Researcher: The target is thioredoxin from Candidatus Thioglobus sp.

Target sequence: MIKKIVKLSSASCSPCKQYEPIFNSFKSELESLGWTIEILDVTEDRGGAYAQKYGVRGVPATLIIEEGKDPVVKMGVVNSVSDLLDS

Starting minibinder: GYLSLREVFNIAIDMLDKIEEETKGKKEKIEVKINIKELGRGRYRFEVIIDGKPYVVKSLKDLEKLIRSKAKKGKIHFPSLRMEKENDNQ

The predicted pose of the binder on its target:
Amino acid sequence: MIKKIVKLSSASCSPCKQYEPIFNSFKSELESLGWTIEILDVTEDRGGAYAQKYGVRGVPATLIIEEGKDPVVKMGVVNSVSDLLDS
Amino acid sequence: GYLSLREVFNIAIDMLDKIEEETKGKKEKIEVKINIKELGRGRYRFEVIIDGKPYVVKSLKDLEKLIRSKAKKGKIHFPSLRMEKENDNQ
């Protein structure tokens, strides 16, 4: 069963640099809840493919992909697990 | 009706994600790179590189069959999935 969080970023993105330590601070909590985590650069082919599929037009963005549910796209910096998962 | 290039691309990602998940417990990694080329309305060419070896298939069904044949031997990972229309390079 797919239960995946994908963080999309790019090297030239200043807010992405701010988000990196914030996301990393709660990454383990997400993993303990059963989420598979991918961190992808949208300028690389795999990251670009996810951005295209989910209609992501800017970074940073966080995708919440769960089998049987509509995908959720959170644009910008997300500061906590609860902010990421609650809406 | 026929599937658009974007619809084919989206179905391919879903298929590859599912196969990656199904094979994640296997030890040997098999890399798959795919370029989806639209040749005309409803006509597609899937250019596939699996661990450096090239393959060509012409449908999503044949793409899945090809990838699942390799999935028996290892963990599937697709670092690259691209799409292009006939004139994208111009």

Modeller: Every structure and outcome here is a computed view of the interface, with nothing measured in a lab.

Researcher: What is the expected effect of leucine in place of the binder's Ile67?

Modeller: Binding is likely much impaired, and no reliable complex emerges. Ile67, in helix 2, has no steady contact with the target, so the interface offers no explanation.

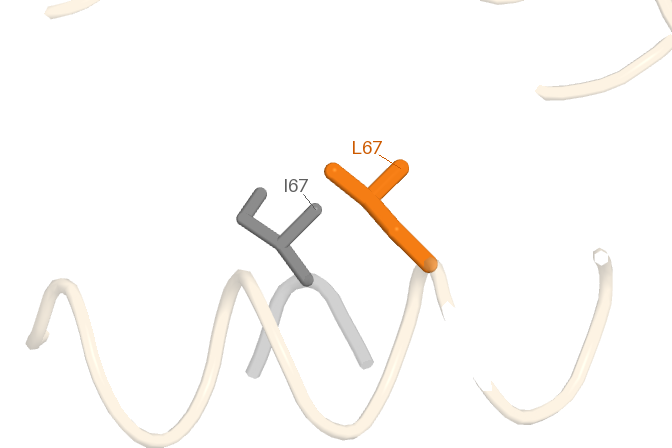
Leucine replacing binder Ile67, with no target residue in range; close-ups show old side chains gray, new ones orange and target residues blue. Each close-up shows one of several predicted models, with close polar atoms joined by dashes; some don't hold up in repeat predictions, and the text doesn't count them.

Researcher: How would binding shift with tyrosine in place of the binder's Glu38 and phenylalanine in place of its His77?

Modeller: It would probably strengthen, so both mutations enter the reference. Position 38, in strand 1, has no steady target contact either way. Phe77, in strand 4, lies against target Arg46 as histidine does. Binder Phe78 gains contact with target Tyr50, and binder Met83 with target Gln52. A phenyl ring may suit arginine's flat, charged end, but neither mutation can be credited alone.

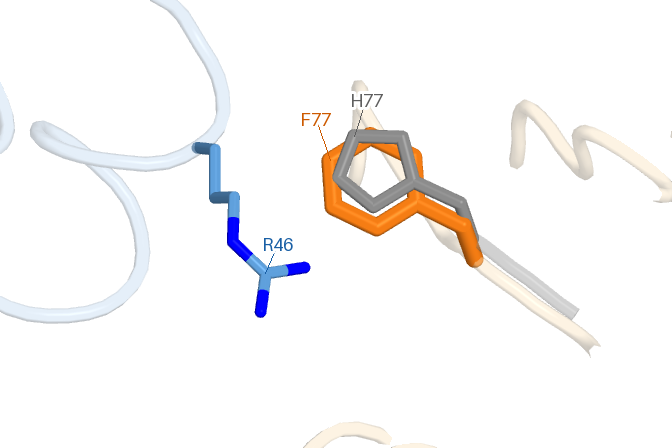
Phenylalanine replacing binder His77, beside target Arg46.

Researcher: Could valine in place of the binder's Glu20, with methionine in place of Glu21, boost affinity?

Modeller: No, it likely falls sharply, with no dependable binding mode. In helix 1, Glu20 forms a salt bridge with target Arg46, despite target Glu38 nearby, while Glu21 rests on target Met1 and Ile2. Removing both acids may cost needed charge pairing.

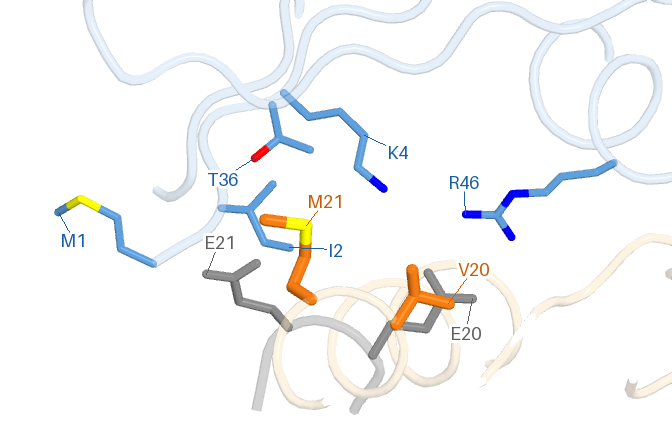
Valine and methionine replacing binder Glu20 and Glu21, near target Met1, Ile2 and Arg46.

Researcher: What is predicted for leucine in place of the binder's Phe78 and glutamine in place of Arg82?

Modeller: Binding is likely far weaker than the reference's, and the placement is uncertain. Loop residue Phe78 touches target Arg46 and Tyr50 and makes a backbone hydrogen bond to Arg46. Arg82, in strand 5, pairs with target Asp45. Losing either the ring or the charge could be responsible.

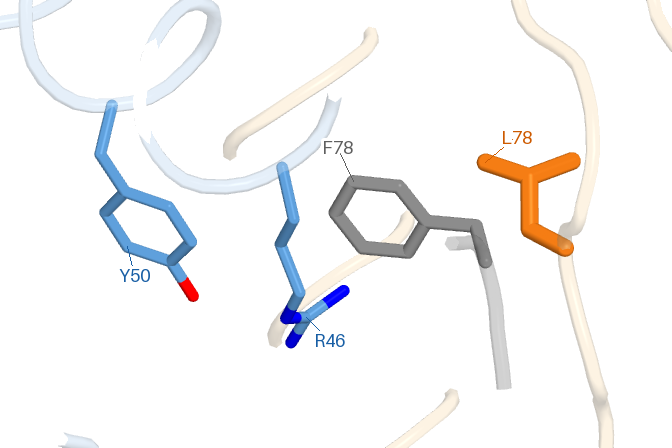
Leucine replacing binder Phe78, beside target Arg46 and Tyr50.

Researcher: How would binding respond to glutamate in place of the binder's Asp14 and isoleucine in place of Pro79?

Modeller: It would likely weaken greatly, leaving no convincing complex. Asp14, in helix 1, forms a salt bridge with target Lys53, and loop residue Pro79 hydrogen-bonds to target Arg46, backbone to backbone. This round cannot separate a longer acid from a looser loop.

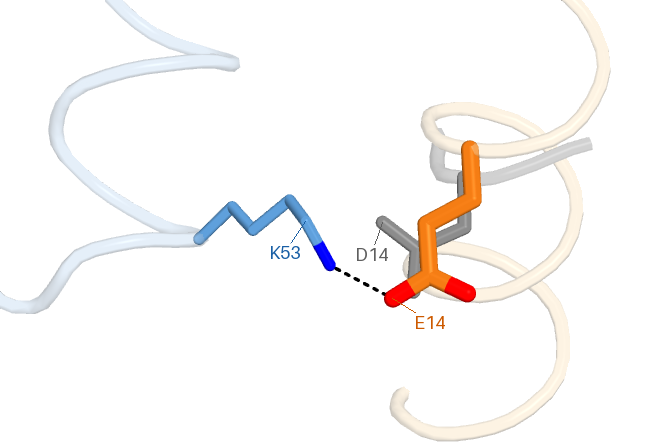
Glutamate replacing binder Asp14, beside target Lys53.

Researcher: Could glutamine in place of the binder's Phe77 improve binding?

Modeller: No, a steep drop is predicted, without a settled pose. Both histidine and phenylalanine here lie against target Arg46, which suggests that a flat ring supplies something a flexible amide cannot.

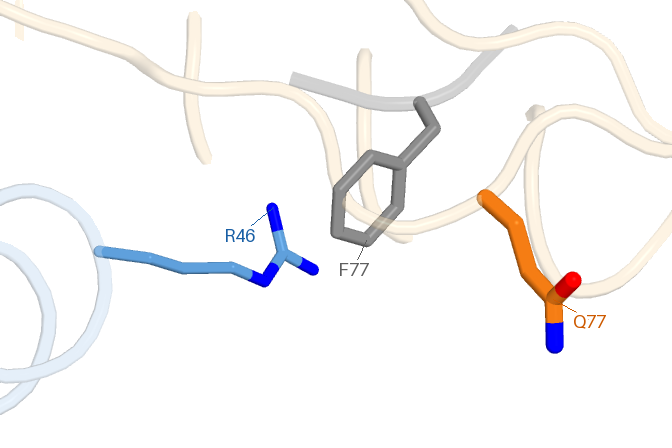
Glutamine replacing binder Phe77, beside target Arg46.

Researcher: What should we expect from leucine in place of the binder's Phe9 and isoleucine in place of Met83?

Modeller: Binding is likely much impaired, and the binder cannot be placed reliably. Phe9, in helix 1, covers target Ala49 and Gln52, and Met83, in strand 5, also meets Gln52. The shorter, branched replacements may fail to reach that helix.

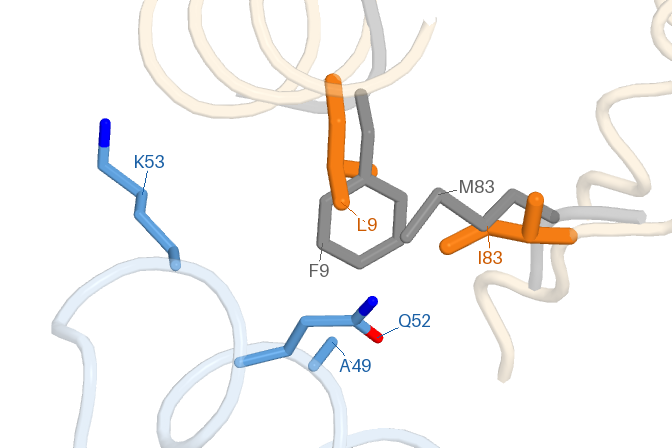
Leucine and isoleucine replacing binder Phe9 and Met83, overlaid on the reference pose near target Ala49, Gln52 and Lys53.

Researcher: How would binding shift with histidine in place of the binder's Arg6?

Modeller: It would probably weaken a great deal, with no trustworthy pose. Arg6, in helix 1, only grazes target Gln52, too little to explain such a loss.

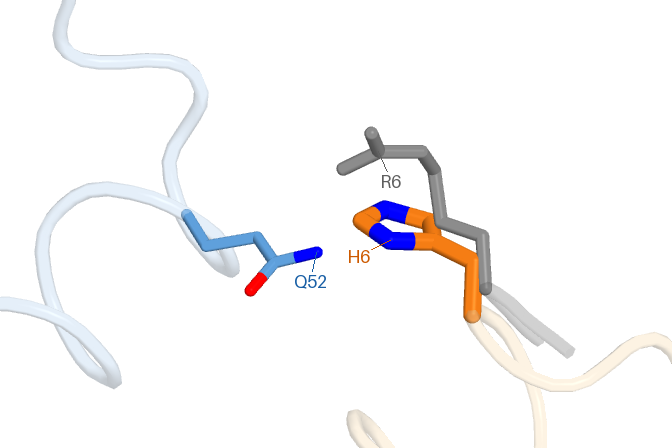
Histidine replacing binder Arg6, near target Gln52.

Researcher: Could glutamate in place of the binder's Asp14 help on its own?

Modeller: No, predicted binding again collapses, with no clear placement, so this mutation suffices without the Pro79 change. The charge is conserved, suggesting that the salt bridge to target Lys53 depends on aspartate's shorter reach.

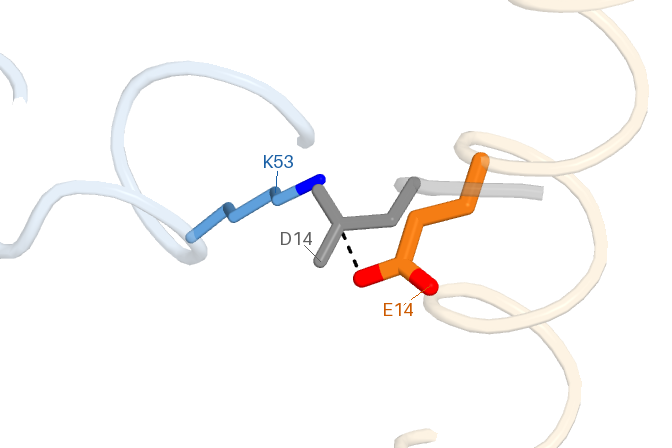
Glutamate alone replacing binder Asp14, beside target Lys53.

Researcher: What is the outlook for isoleucine in place of the binder's Glu21 and glutamate in place of Phe77?

Modeller: Binding is likely far below the reference's. Ile21 keeps target Ile2 and trades Met1 for Thr36. Glu77 has no steady target contact, although an acid might seem a natural partner for target Arg46, which pairs with binder Asp17 instead. Binder Phe78 loses its hydrogen bond to Arg46 and its contact with target Tyr50. This fits a need for a ring at 77, though Ile21 may contribute.

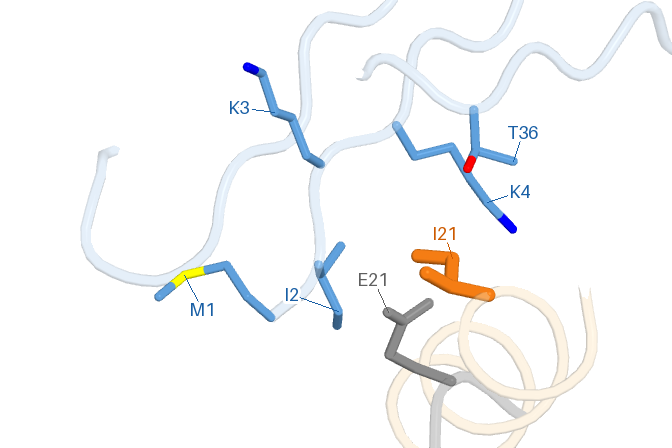
Isoleucine replacing binder Glu21, near target Met1, Ile2 and Thr36.

Researcher: How would binding change with phenylalanine in place of the binder's Ile13?

Modeller: It would probably strengthen greatly, and this becomes the reference. From helix 1, isoleucine touches target Ala49 and Lys53; phenylalanine keeps both and adds Tyr50 and Tyr54. Binder Phe9 also gains Lys53. The larger ring seems to fill this patch of the target helix, outweighing the loss of binder Asp17's hydrogen bond to Tyr50 and binder Phe78's packing against Arg46 and Tyr50.

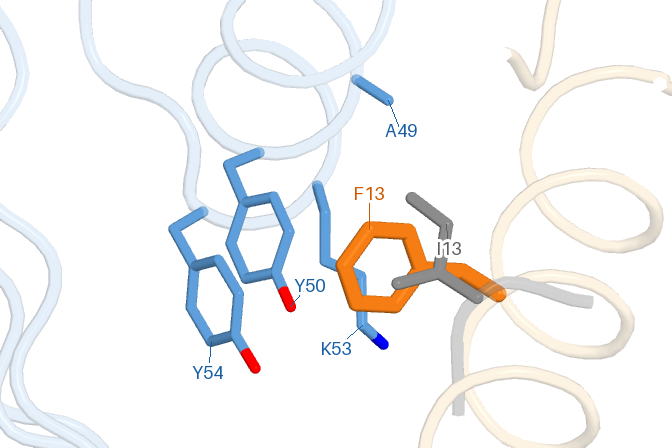
Phenylalanine replacing binder Ile13, among target Ala49, Tyr50, Lys53 and Tyr54.

Researcher: Could tyrosine in place of the binder's Lys58, with glutamate in place of Lys70, boost binding?

Modeller: No, it likely reduces it severely. Neither position, in a loop and helix 2 respectively, steadily touches the target before or after. Binder Asn10 gains contact with target Lys53 and binder Ser80 loses its hydrogen bond to target Asp45, which hardly accounts for the drop.

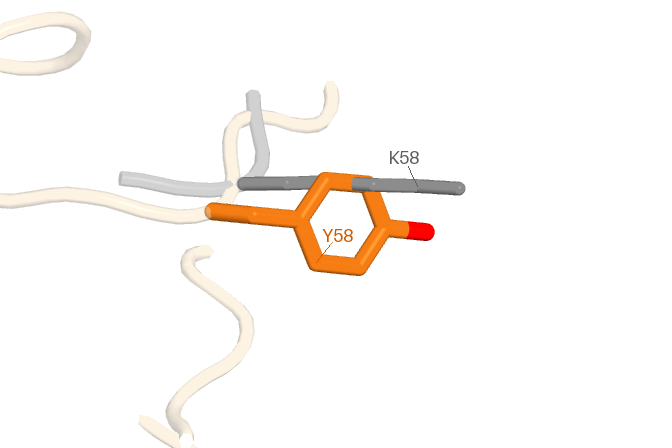
Tyrosine replacing binder Lys58, with no target residue in range.

Researcher: What is expected of methionine in place of the binder's Phe9 and isoleucine in place of Phe78?

Modeller: Binding is likely much impaired, with no credible complex. Phe9 now spans target Ala49, Gln52 and Lys53, while Phe78 bonds to target Arg46 through its backbone. The rings may give packing and shape that aliphatic chains lack, but neither is changed alone.

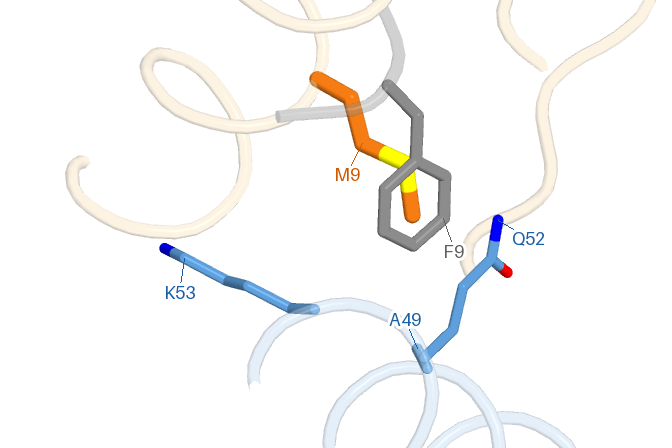
Methionine replacing binder Phe9, near target Ala49, Gln52 and Lys53.

Researcher: How would binding shift with lysine in place of the binder's Asp17?

Modeller: It would likely weaken drastically, and no firm pose remains. Asp17, in helix 1, touches target Ile2 and forms a salt bridge with target Lys4. Reversing the charge presumably turns that attraction into repulsion.

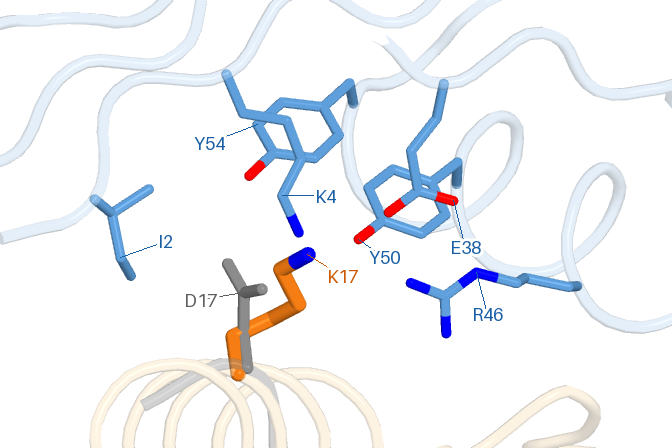
Lysine replacing binder Asp17, overlaid on the reference pose near target Ile2, Lys4 and Arg46.

Researcher: Could lysine in place of the binder's Glu21 and tryptophan in place of Arg82 raise affinity?

Modeller: No, a large decrease is predicted. Glu21 rests on target Met1 and Ile2 and hydrogen-bonds to Met1's backbone, whereas lysine merely brushes Ile2. Trp82 touches and hydrogen-bonds to target Asp45 but cannot keep the salt bridge.

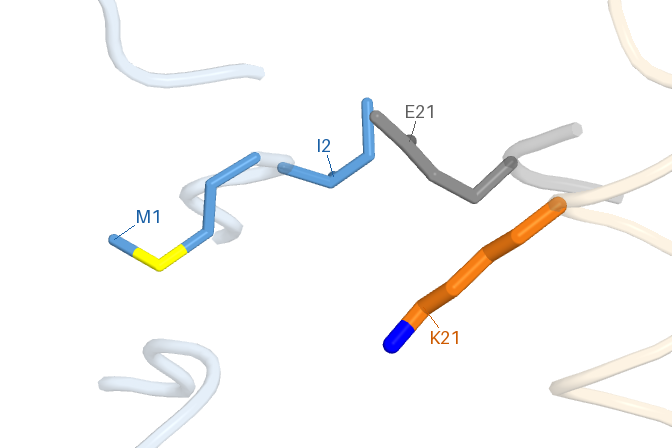
Lysine replacing binder Glu21, near target Met1 and Ile2.

Researcher: What is predicted for tryptophan in place of the binder's Arg82 alone?

Modeller: Binding is likely impaired, though less severely. Here Trp82 has no steady target contact, and binder Ser80 loses its hydrogen bond to target Asp45, while binder Asn10 gains a backbone hydrogen bond with target Lys53. Asp45 appears to prefer a positive partner, and the milder loss suggests that Lys21 carries its own cost.

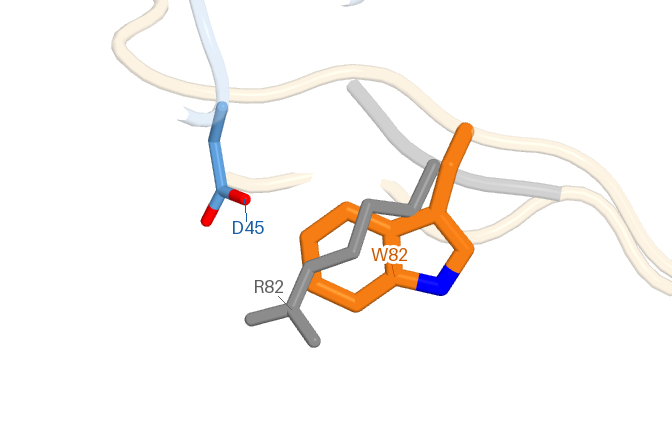
Tryptophan replacing binder Arg82, near target Asp45.

Researcher: How would binding move with arginine in place of the binder's Lys18 and glutamate in place of Pro79?

Modeller: It would probably weaken. In helix 1, Lys18 only skims target Ile2, whereas Arg18 forms a salt bridge with target Glu67. Glu79 keeps the backbone bond to target Arg46. However, binder Glu21 and Ser80 lose their hydrogen bonds to target Met1 and Asp45, which may outweigh the new bridge.

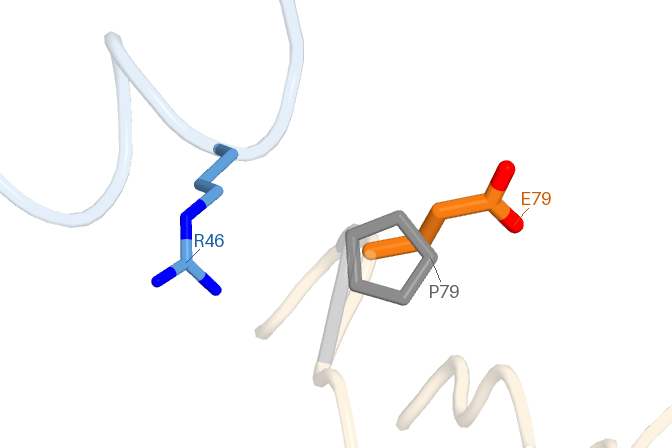
Glutamate replacing binder Pro79, beside target Arg46.

Researcher: Could tryptophan in place of the binder's Leu81 and leucine in place of Met83 strengthen binding?

Modeller: No, it likely drops steeply. In strand 5, Trp81 presses against target Ala49, which Leu81 scarcely reaches, but Leu83 nearly loses target Gln52. Binder Phe13 loses target Tyr54, and binder Glu21 its hydrogen bond to target Met1. The added bulk may be nudging helix 1 aside.

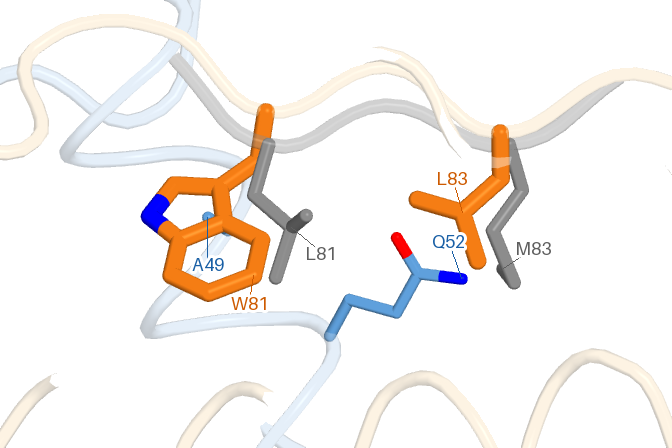
Tryptophan and leucine replacing binder Leu81 and Met83, near target Ala49 and Gln52.

Researcher: What is the expected outcome of methionine in place of the binder's Phe13?

Modeller: Binding is likely far weaker, with no well-defined complex. Flexible methionine probably cannot match the ring's fit against target Ala49, Tyr50, Lys53 and Tyr54. Isoleucine also trails phenylalanine, so being hydrophobic seems insufficient.

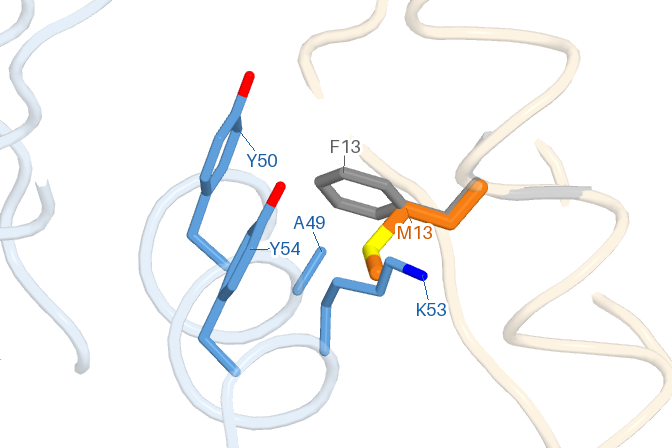
Methionine replacing binder Phe13, overlaid on the reference pose among target Ala49, Tyr50, Lys53 and Tyr54.

Researcher: Which design comes out best?

Modeller: The one carrying Phe13, Tyr38 and Phe77, with a confidently modelled interface and predicted binding far better than the start's.

Final sequence: GYLSLREVFNIAFDMLDKIEEETKGKKEKIEVKINIKYLGRGRYRFEVIIDGKPYVVKSLKDLEKLIRSKAKKGKIFFPSLRMEKENDNQ

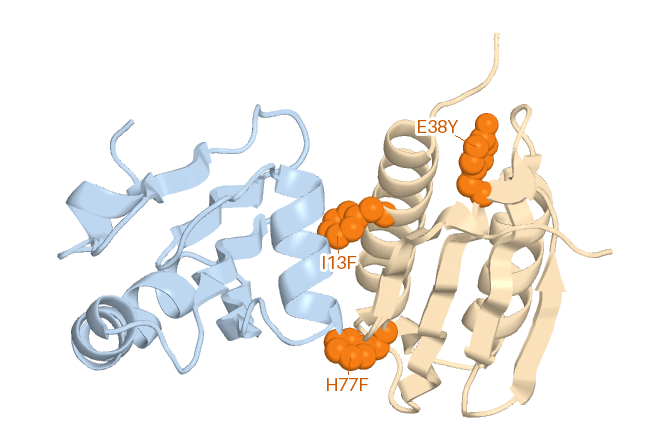
The final complex, with the target pale blue, the binder pale orange and side chains that differ from the start as orange spheres.

Researcher: What does this target want from a binder?

Modeller: The predictions favor aromatic rings flanked by matched charges. The clearest gain is phenylalanine at binder position 13, against target Ala49, Tyr50, Lys53 and Tyr54. Binder Phe9 and Met83 extend that cover to target Gln52, although the evidence for them comes from paired mutations. Target Arg46 favors a ring at binder 77, with backbone hydrogen bonds from binder 78 and 79.

Around these, the favored binder-to-target pairings are Asp14 with Lys53, Asp17 with Lys4, Glu20 with Arg46, Glu21 with Met1 and Ile2, and Ser80 and Arg82 with Asp45.

The predictions argue against giving up the binder's interface rings, lengthening Asp14, reversing the charge at 17 or putting tryptophan at 82. They also caution against treating binder positions with little or no target contact, such as Arg6 and Ile67, as free to change.